# Designing a nanobody against a STAS domain-containing protein

The target is a STAS domain-containing protein from an Acidobacteriota bacterium.

Target sequence: MLKVTVERGDRVTTIKLEGKLSGPWVDEAAKVWSDVVGGTAAKDVVVDLSGVTFIDKEGKKLLGQMLGQGAQLRDGRLMTRYIINQLVQEAKDSQKKGA

Starting nanobody, numbered sequentially along the chain: EVQLVESGGGLVQPGGSLRLSCAASGRTSGILEMAWFRQAPGQEREFVAGINAAEGTTLYADSVRGRFTNSRDNSKNTLYLQMNSLRAEDTAVYYCAAAVADEDDPDDENNHTEYWGQGTLVTVSS

Predicted complex (target, then binder):
Amino acid sequence: MLKVTVERGDRVTTIKLEGKLSGPWVDEAAKVWSDVVGGTAAKDVVVDLSGVTFIDKEGKKLLGQMLGQGAQLRDGRLMTRYIINQLVQEAKDSQKKGA
Amino acid sequence: EVQLVESGGGLVQPGGSLRLSCAASGRTSGILEMAWFRQAPGQEREFVAGINAAEGTTLYADSVRGRFTNSRDNSKNTLYLQMNSLRAEDTAVYYCAAAVADEDDPDDENNHTEYWGQGTLVTVSS
Repeated sequence: MLKVTVERGDRVTTIKLEGKLSGPWVDEAAKVWSDVVGGTAAKDVVVDLSGVTFIDKEGKKLLGQMLGQGAQLRDGRLMTRYIINQLVQEAKDSQKKGA
Repeated sequence: EVQLVESGGGLVQPGGSLRLSCAASGRTSGILEMAWFRQAPGQEREFVAGINAAEGTTLYADSVRGRFTNSRDNSKNTLYLQMNSLRAEDTAVYYCAAAVADEDDPDDENNHTEYWGQGTLVTVSS
């Protein structure tokens, strides 16, 4: 079960996730993400993961897409914080400055 | 409030095994997640292994996957870390941590407090 709440501020829109980002709920989160970025630039979106208890393979993929489009991922709990840090590091590695 | 006490650290030879324990007390019904972190001298604290309290799902750092096993005894509110095939680079102070739901709004899992133990030293040396 995943609860998704959108909080629209003056400069930042926050997508708050609570529960498990897994199974069919990844698709529901993706729909909300698509609706939000249809009206707000991804760089002005924060995805709040502090209420997320579990992230499966597809959930991790979705979060990576959000990051790649410019969104900010707010730190999760102990376990999900590790996943977020991995995703951020992978993004930096793919943008290596060798050129 | 939650109190965490680690035990089981010590000196062990490379290739050896140790089992760490973290006993939780206080408002343990509010625990959402528990995890082990470690900090070697001169290094930042790093995640080792975590477990979700409700689901029992575990996550391991890549450096320990296949060698360490995280488990929890819900009846005793105790988190265990079984460490096998220990290496010199596993030498660190190991900390237990818990994310605990706020008492005022336990249904809002976005509001939580982190509690940390005092640490237990693991030394892997010949």

All structures and binding effects described here are computed predictions, and none has been measured.

## Trial 1

With the starting nanobody as the reference, what follows from changing its Leu32 to Phe, Ile51 to Ser, Ala98 to Tyr and Asn110 to Ser?

Result: The modelled interaction gets weaker. In the reference, Leu32 in CDR1 rests against target Arg77, and Asn110 in CDR3 touches target Glu18 and hydrogen-bonds to target Ser50. Ile51 and Ala98 only graze the target. The variant cannot be placed reliably, so its contacts are unknown and no single replacement can be blamed.

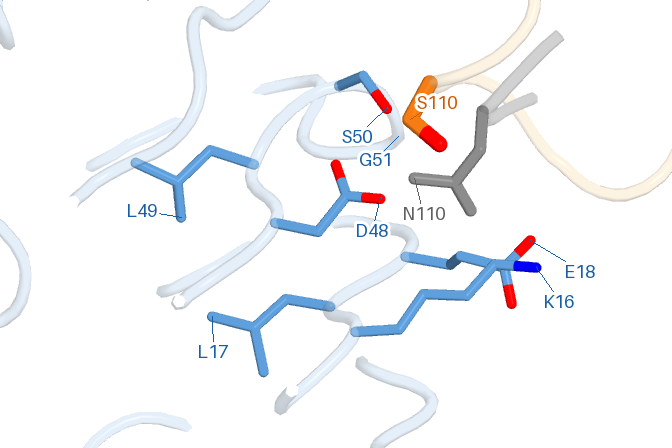
Asn110 to Ser, overlaid on the reference pose near target Glu18 and Ser50, with the old side chain gray, the new one orange and target residues blue. Dashes in these pictures mark polar contacts in a single prediction; the description keeps to bonds found in a majority of the models.

## Trial 2

How does the nanobody fare with Gly50 to Val, Glu55 to Trp, Asp108 to Lys and His112 to Thr?

Result: These replacements are expected to reduce affinity greatly, and no dependable pose emerges. They remove the salt bridges from Glu55 to target Lys20 and from Asp108 to target Lys16, shorten a side chain lying against target Arg77, and add bulk near target Met79. Any of these could contribute.

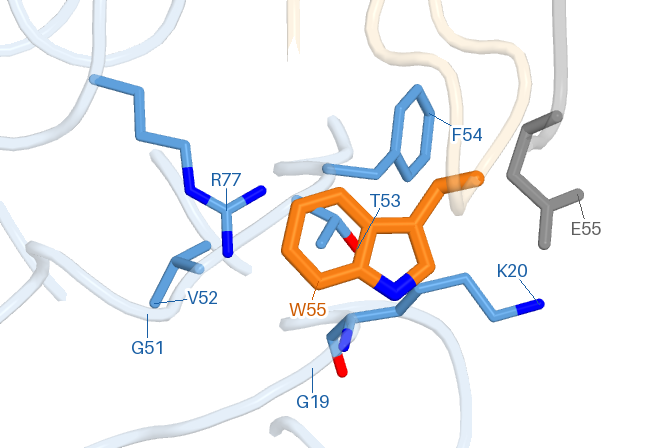
Glu55 to Trp, overlaid on the reference pose near target Lys20 and Phe54.

## Trial 3

What about Leu59 to Asp, Asp108 to Gly, Asn110 to Ser and Glu114 to Lys in the binder?

Result: The modelled interaction weakens, and the binding position becomes uncertain. Leu59 in CDR2 normally nestles against target Met79, Tyr82 and Ile83, a hydrophobic patch that should suit aspartate poorly. Glu114 in CDR3 pairs with target Arg81, which would tend to repel lysine. The reference contacts of Asp108 and Asn110 are also at stake, so the cause stays open.

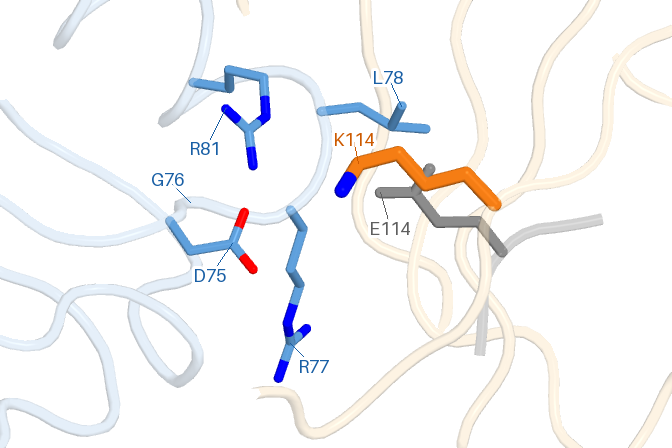
Glu114 to Lys, with target Arg77, Leu78 and Arg81.

## Trial 4

What does Gly50 to Glu, in the binder's CDR2, do alone?

Result: Affinity is expected to fall. Gly50 just brushes target Met79, and the glutamate variant has no trustworthy pose. Glycine has no side chain, so a plausible reading is that there is little room here, and a charge would be a poor neighbour for methionine.

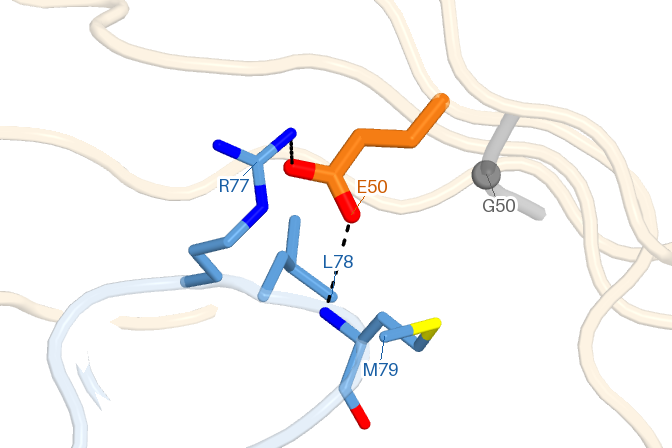
Gly50 to Glu, with target Arg77, Leu78 and Met79.

## Trial 5

Staying in CDR2, what is the effect of Thr57 to Tyr?

Result: The modelled interaction gets stronger. Threonine already lies against target Phe54, and tyrosine keeps that contact while adding a hydrogen bond to target Lys20. An aromatic ring with a polar tip seems well matched to these two neighbours. The gain comes despite binder Asn52 losing its hydrogen bond to the backbone of target Thr53, and binder Glu55 no longer packing against Lys20. This variant becomes the reference.

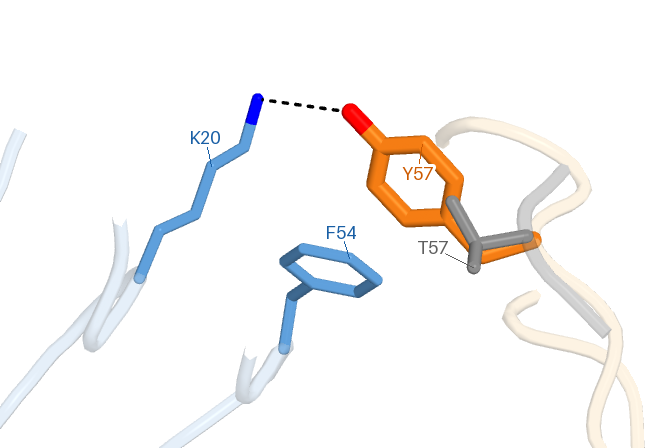
Thr57 to Tyr, with target Lys20 and Phe54.

## Trial 6

What happens when CDR3 takes Ala99 to Met, Ala101 to Arg, Asn111 to Ser and His112 to Tyr?

Result: The combination is expected to enhance affinity. Alanine at 99 touches target Leu78, while the longer methionine reaches target Arg77 as well. Histidine at 112 lies against Arg77; tyrosine keeps that contact, adds target Gly76, and hydrogen-bonds to the backbone of target Ser50 and Arg77. Binder positions 101 and 111 make no lasting contact before or after, and binder Ala97 loses its packing against Leu78.

Fuller coverage of the target loop around Arg77 may explain the gain, although this trial cannot divide the credit. All four replacements enter the reference.

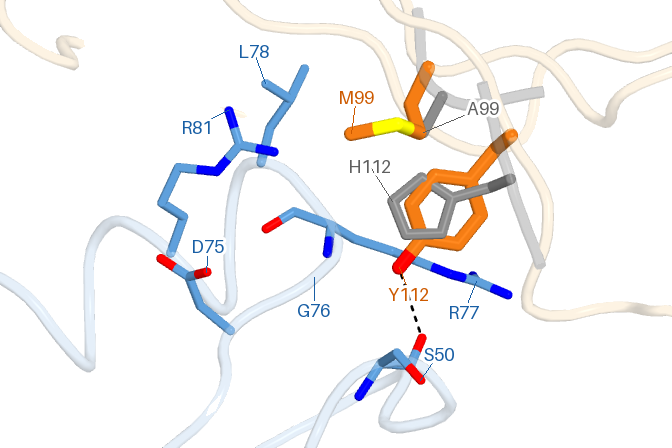
His112 to Tyr and Ala99 to Met, with target Ser50, Gly76, Arg77 and Leu78.

## Trial 7

Does Ala53 to Val, in the binder's CDR2, make a difference?

Result: It weakens the modelled interaction. Neither alanine nor valine stays in touch with the target, so the contacts offer no explanation, and Ala53 is kept.

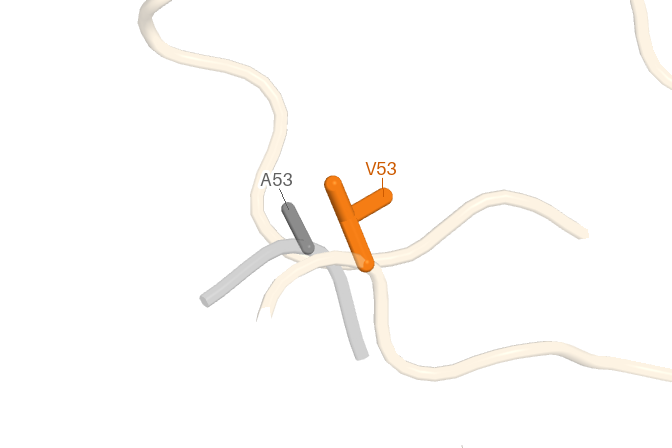
Ala53 to Val, with no target residue near enough to be drawn.

## Trial 8

What comes of combining Gly50 to Arg, Ile51 to Glu, Tyr57 to Asn and Ala97 to Val?

Result: A large drop in affinity is expected, and the model cannot settle on a pose. Asparagine lacks the ring that Tyr57 lays against target Phe54 and Lys20. Binder positions 50 and 51, both skimming target Met79, become charged, and position 97 grows beside target Leu78. Lost packing and crowding are both plausible, but cannot be separated.

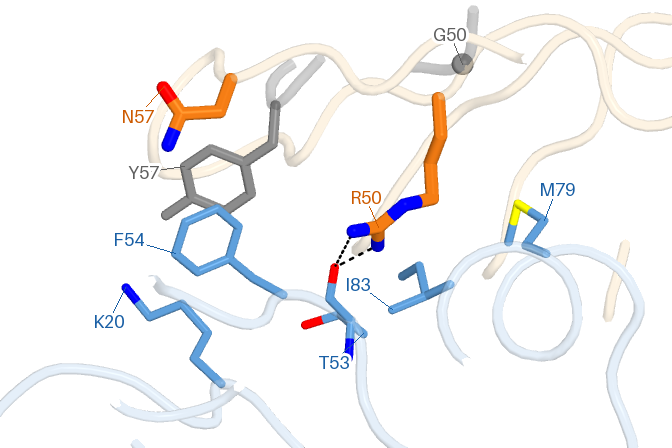
Tyr57 to Asn and Gly50 to Arg, with target Lys20, Phe54 and Met79.

## Trial 9

How does the binder respond to Leu32 to Ala, Asn110 to Thr, Tyr112 to Asp and Thr113 to Gly?

Result: The modelled interaction gets much weaker. In the reference, Leu32 meets target Arg77, Asn110 hydrogen-bonds to target Glu18 and lies against target Ser50 and Gly51, and Tyr112 spans target Ser50, Gly76 and Arg77. None of their smaller successors holds a stable contact, and position 113 has none either way. Even aspartate forms no lasting pair with Arg77, which suggests that opposite charge alone cannot substitute for reach and packing.

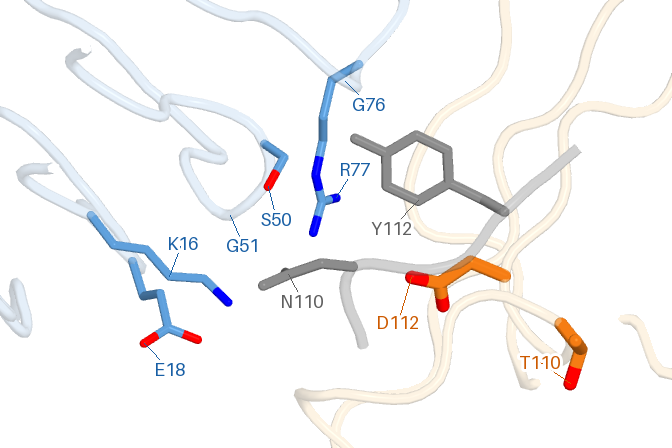
Tyr112 to Asp and Asn110 to Thr, with target Glu18, Ser50, Gly76 and Arg77.

## Trial 10

What if the binder carries Leu32 to Pro, Leu59 to Lys, Ala98 to Ile and Asn110 to Leu?

Result: Expected affinity falls sharply, with no reliable placement on the target. Lysine brings a charge to the patch formed by target Met79, Tyr82 and Ile83, and leucine cannot make asparagine's hydrogen bond to target Glu18. Proline may distort CDR1 near target Arg77, while isoleucine adds bulk near target Leu78. These are possible causes, and none is isolated.

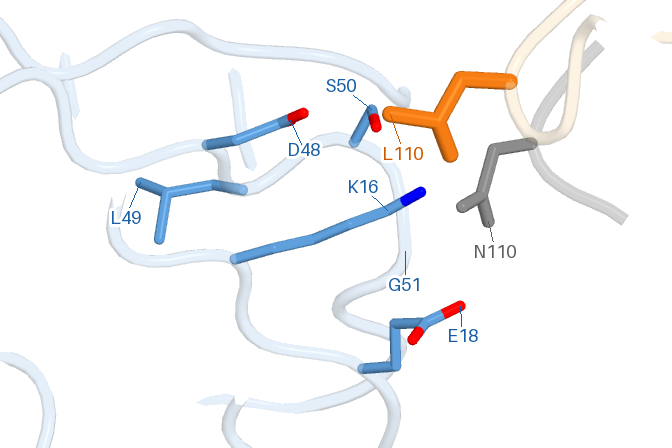
Asn110 to Leu, overlaid on the reference pose near target Glu18, Ser50 and Gly51.

## Trial 11

What does Leu32 to Met do by itself?

Result: The modelled interaction gets weaker. Where leucine sits against target Arg77, methionine only grazes it. Binder Tyr112 also loses its contact with target Gly76 and its hydrogen bond to the Arg77 backbone. Leucine's particular shape may help organize this corner, which would fit the losses in the combinations containing Phe, Ala or Pro here.

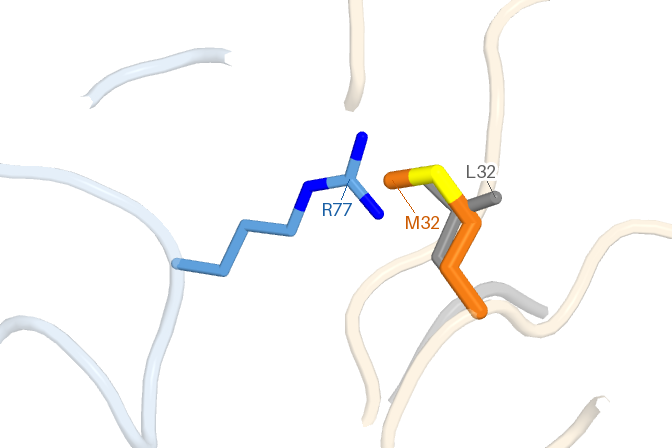
Leu32 to Met, with target Arg77.

## Trial 12

One position along in CDR1, what follows from Glu33 to Leu?

Result: This is expected to reduce affinity substantially, and the variant has no convincing pose. Glu33 lies against target Arg77 and Met79 and hydrogen-bonds to the backbone of target Leu78 and Met79. Backbone NH groups at the start of a helix often lack partners, and a carboxylate serves them well. Leucine cannot accept hydrogen bonds with its side chain, which probably accounts for the loss.

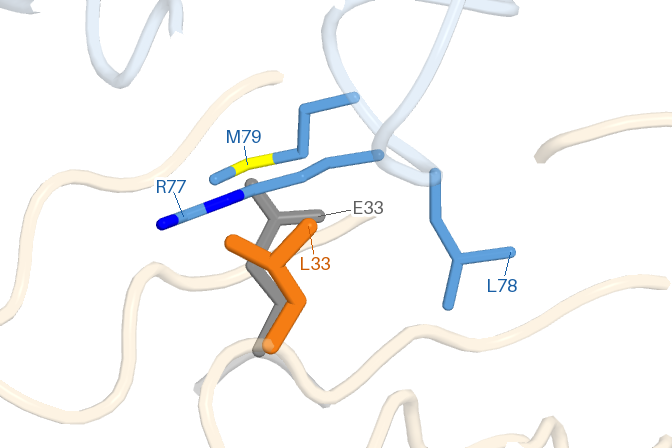
Glu33 to Leu, overlaid on the reference pose near target Arg77, Leu78 and Met79.

## Trial 13

How does the binder's Gly50 to Val fare alone?

Result: The modelled interaction becomes far weaker, and the pose is unresolved. Valine might seem a natural partner for target Met79, which glycine only skims. Yet both valine and glutamate lower predicted affinity on their own, pointing to a lack of space, or a backbone that needs glycine, more than to polarity.

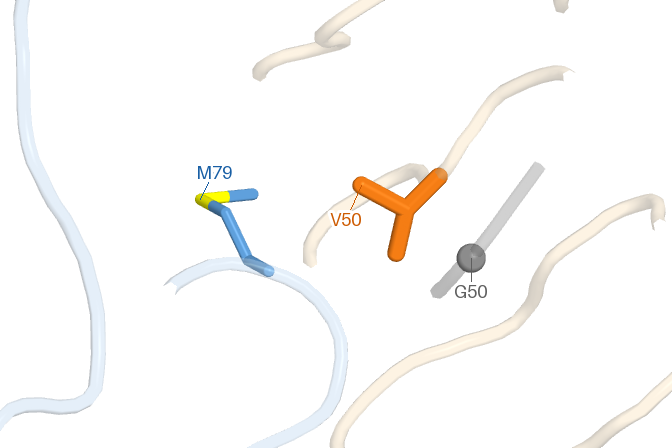
Gly50 to Val, with target Met79.

## Trial 14

What is the effect of Glu33 to Thr in the binder?

Result: Affinity is expected to drop steeply, again without a dependable pose. Threonine can hydrogen-bond, but it is shorter than glutamate and uncharged. Taken with the leucine variant, this suggests that engaging the backbone of target Leu78 and Met79 takes glutamate's reach, its carboxylate, or both.

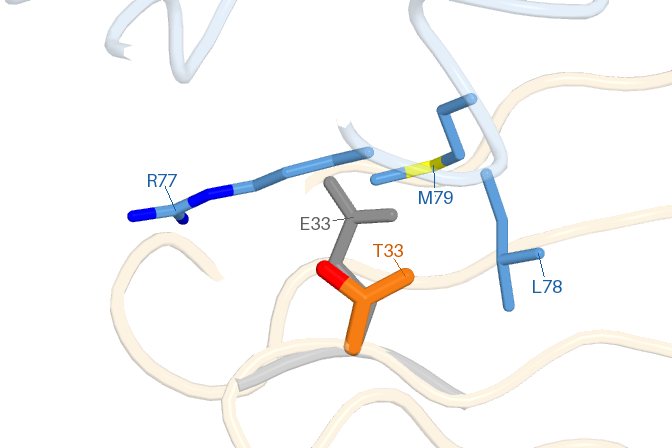
Glu33 to Thr, overlaid on the reference pose near target Arg77, Leu78 and Met79.

## Trial 15

Back in CDR3, what does Thr113 to Ile bring?

Result: The replacement is expected to enhance affinity. Neither side chain makes lasting contact with the target, but neighbouring binder Tyr112 shifts its hydrogen bond from the backbone of target Arg77 to that residue's side chain. An indirect effect on the loop is possible, though the contacts do not establish it. This variant is the new reference.

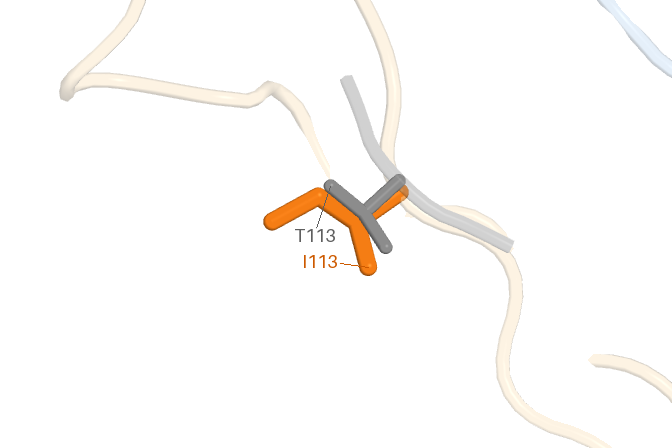
Thr113 to Ile, with no target residue within drawing range.

## Trial 16

What happens with Met99 to Ala, which restores the binder's starting residue?

Result: The modelled interaction gets much weaker. Alanine still touches target Leu78 but no longer reaches target Arg77, and binder Tyr112 loses its hydrogen bonds to Arg77 and the target Ser50 backbone.

Some changes look favorable: binder Glu33 gains a salt bridge to Arg77, binder Ala35 and Ala97 close in on Leu78, and binder Arg101 no longer sits near Arg77's like charge. They evidently do not compensate. This single replacement shows that Met99 matters in this design, perhaps by positioning Arg77 and Tyr112.

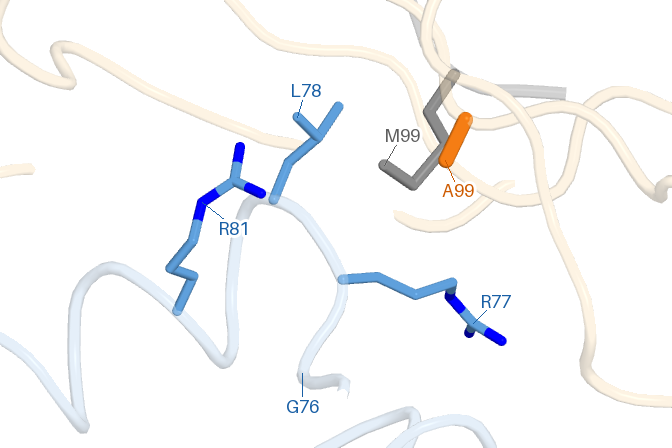
Met99 to Ala, with target Gly76, Arg77, Leu78 and Arg81.

## Trial 17

What does Ala97 to Gly do at the base of CDR3?

Result: A large reduction in affinity is expected. Both residues only brush target Leu78, which gains contact with binder Trp116 and loses it with binder Glu114. That exchange hardly explains so large an effect; glycine may loosen the base of the loop. Ala97 stays.

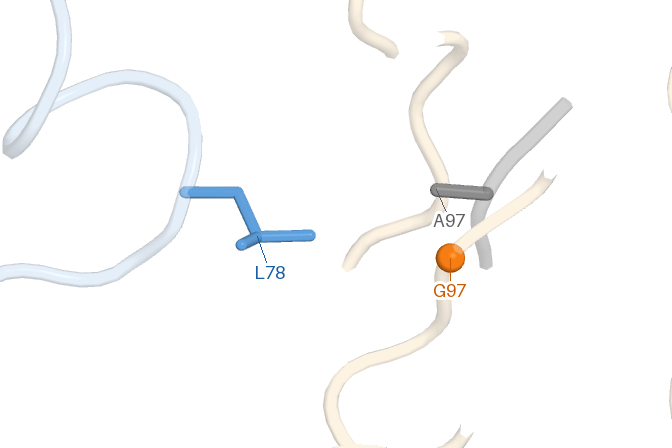
Ala97 to Gly, with target Leu78.

## What the predictions favor

The best design overall is the reference from trial 15. It carries Thr57 to Tyr, Ala99 to Met, Ala101 to Arg, Asn111 to Ser, His112 to Tyr and Thr113 to Ile. Its interface is modelled with confidence, and its predicted binding is far stronger than the starting nanobody's.

Final sequence: EVQLVESGGGLVQPGGSLRLSCAASGRTSGILEMAWFRQAPGQEREFVAGINAAEGYTLYADSVRGRFTNSRDNSKNTLYLQMNSLRAEDTAVYYCAAMVRDEDDPDDENSYIEYWGQGTLVTVSS

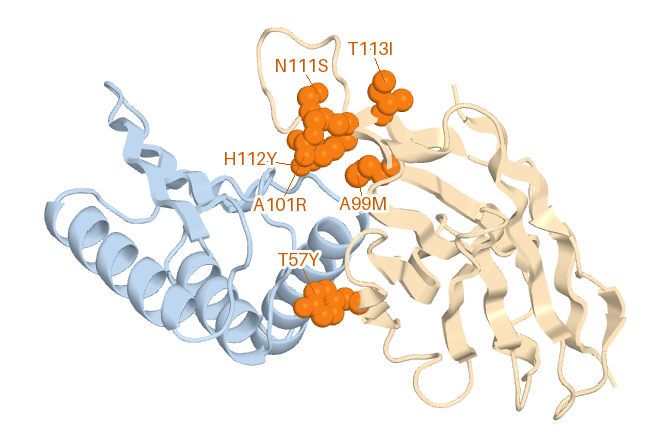
The whole final complex, with the target pale blue, the binder pale orange and side chains that differ from the start as orange spheres.

The interface centres on target Arg77, Leu78 and Met79, where the loop enters a helix. Here the predictions favor binder Glu33 to hydrogen-bond with the backbone, Met99 to span Arg77 and Leu78, and Leu32 and Tyr112 against Arg77. Single replacements support the first three, whereas Tyr112 is varied only in combinations.

Along the helix, the model places hydrophobic side chains on the target: binder Phe37 on Leu78, Phe47 on Met79 and Tyr82, and Leu59 on Met79, Tyr82 and Ile83. Target Phe54 favors tyrosine over threonine at binder position 57. Polar partners line the rim, though none is tested alone: binder Glu55, Asp108 and Glu114 pair with target Lys20, Arg74 and Arg81 respectively, and binder Asn110 hydrogen-bonds to target Glu18.

The predictions also favor keeping binder Gly50, Ala53 and Ala97 and adopting Ile113, although these touch the target little or not at all. They argue against adding a side chain at 50, giving up the carboxylate at 33, shortening Met99 and, less certainly, putting a charge at 59.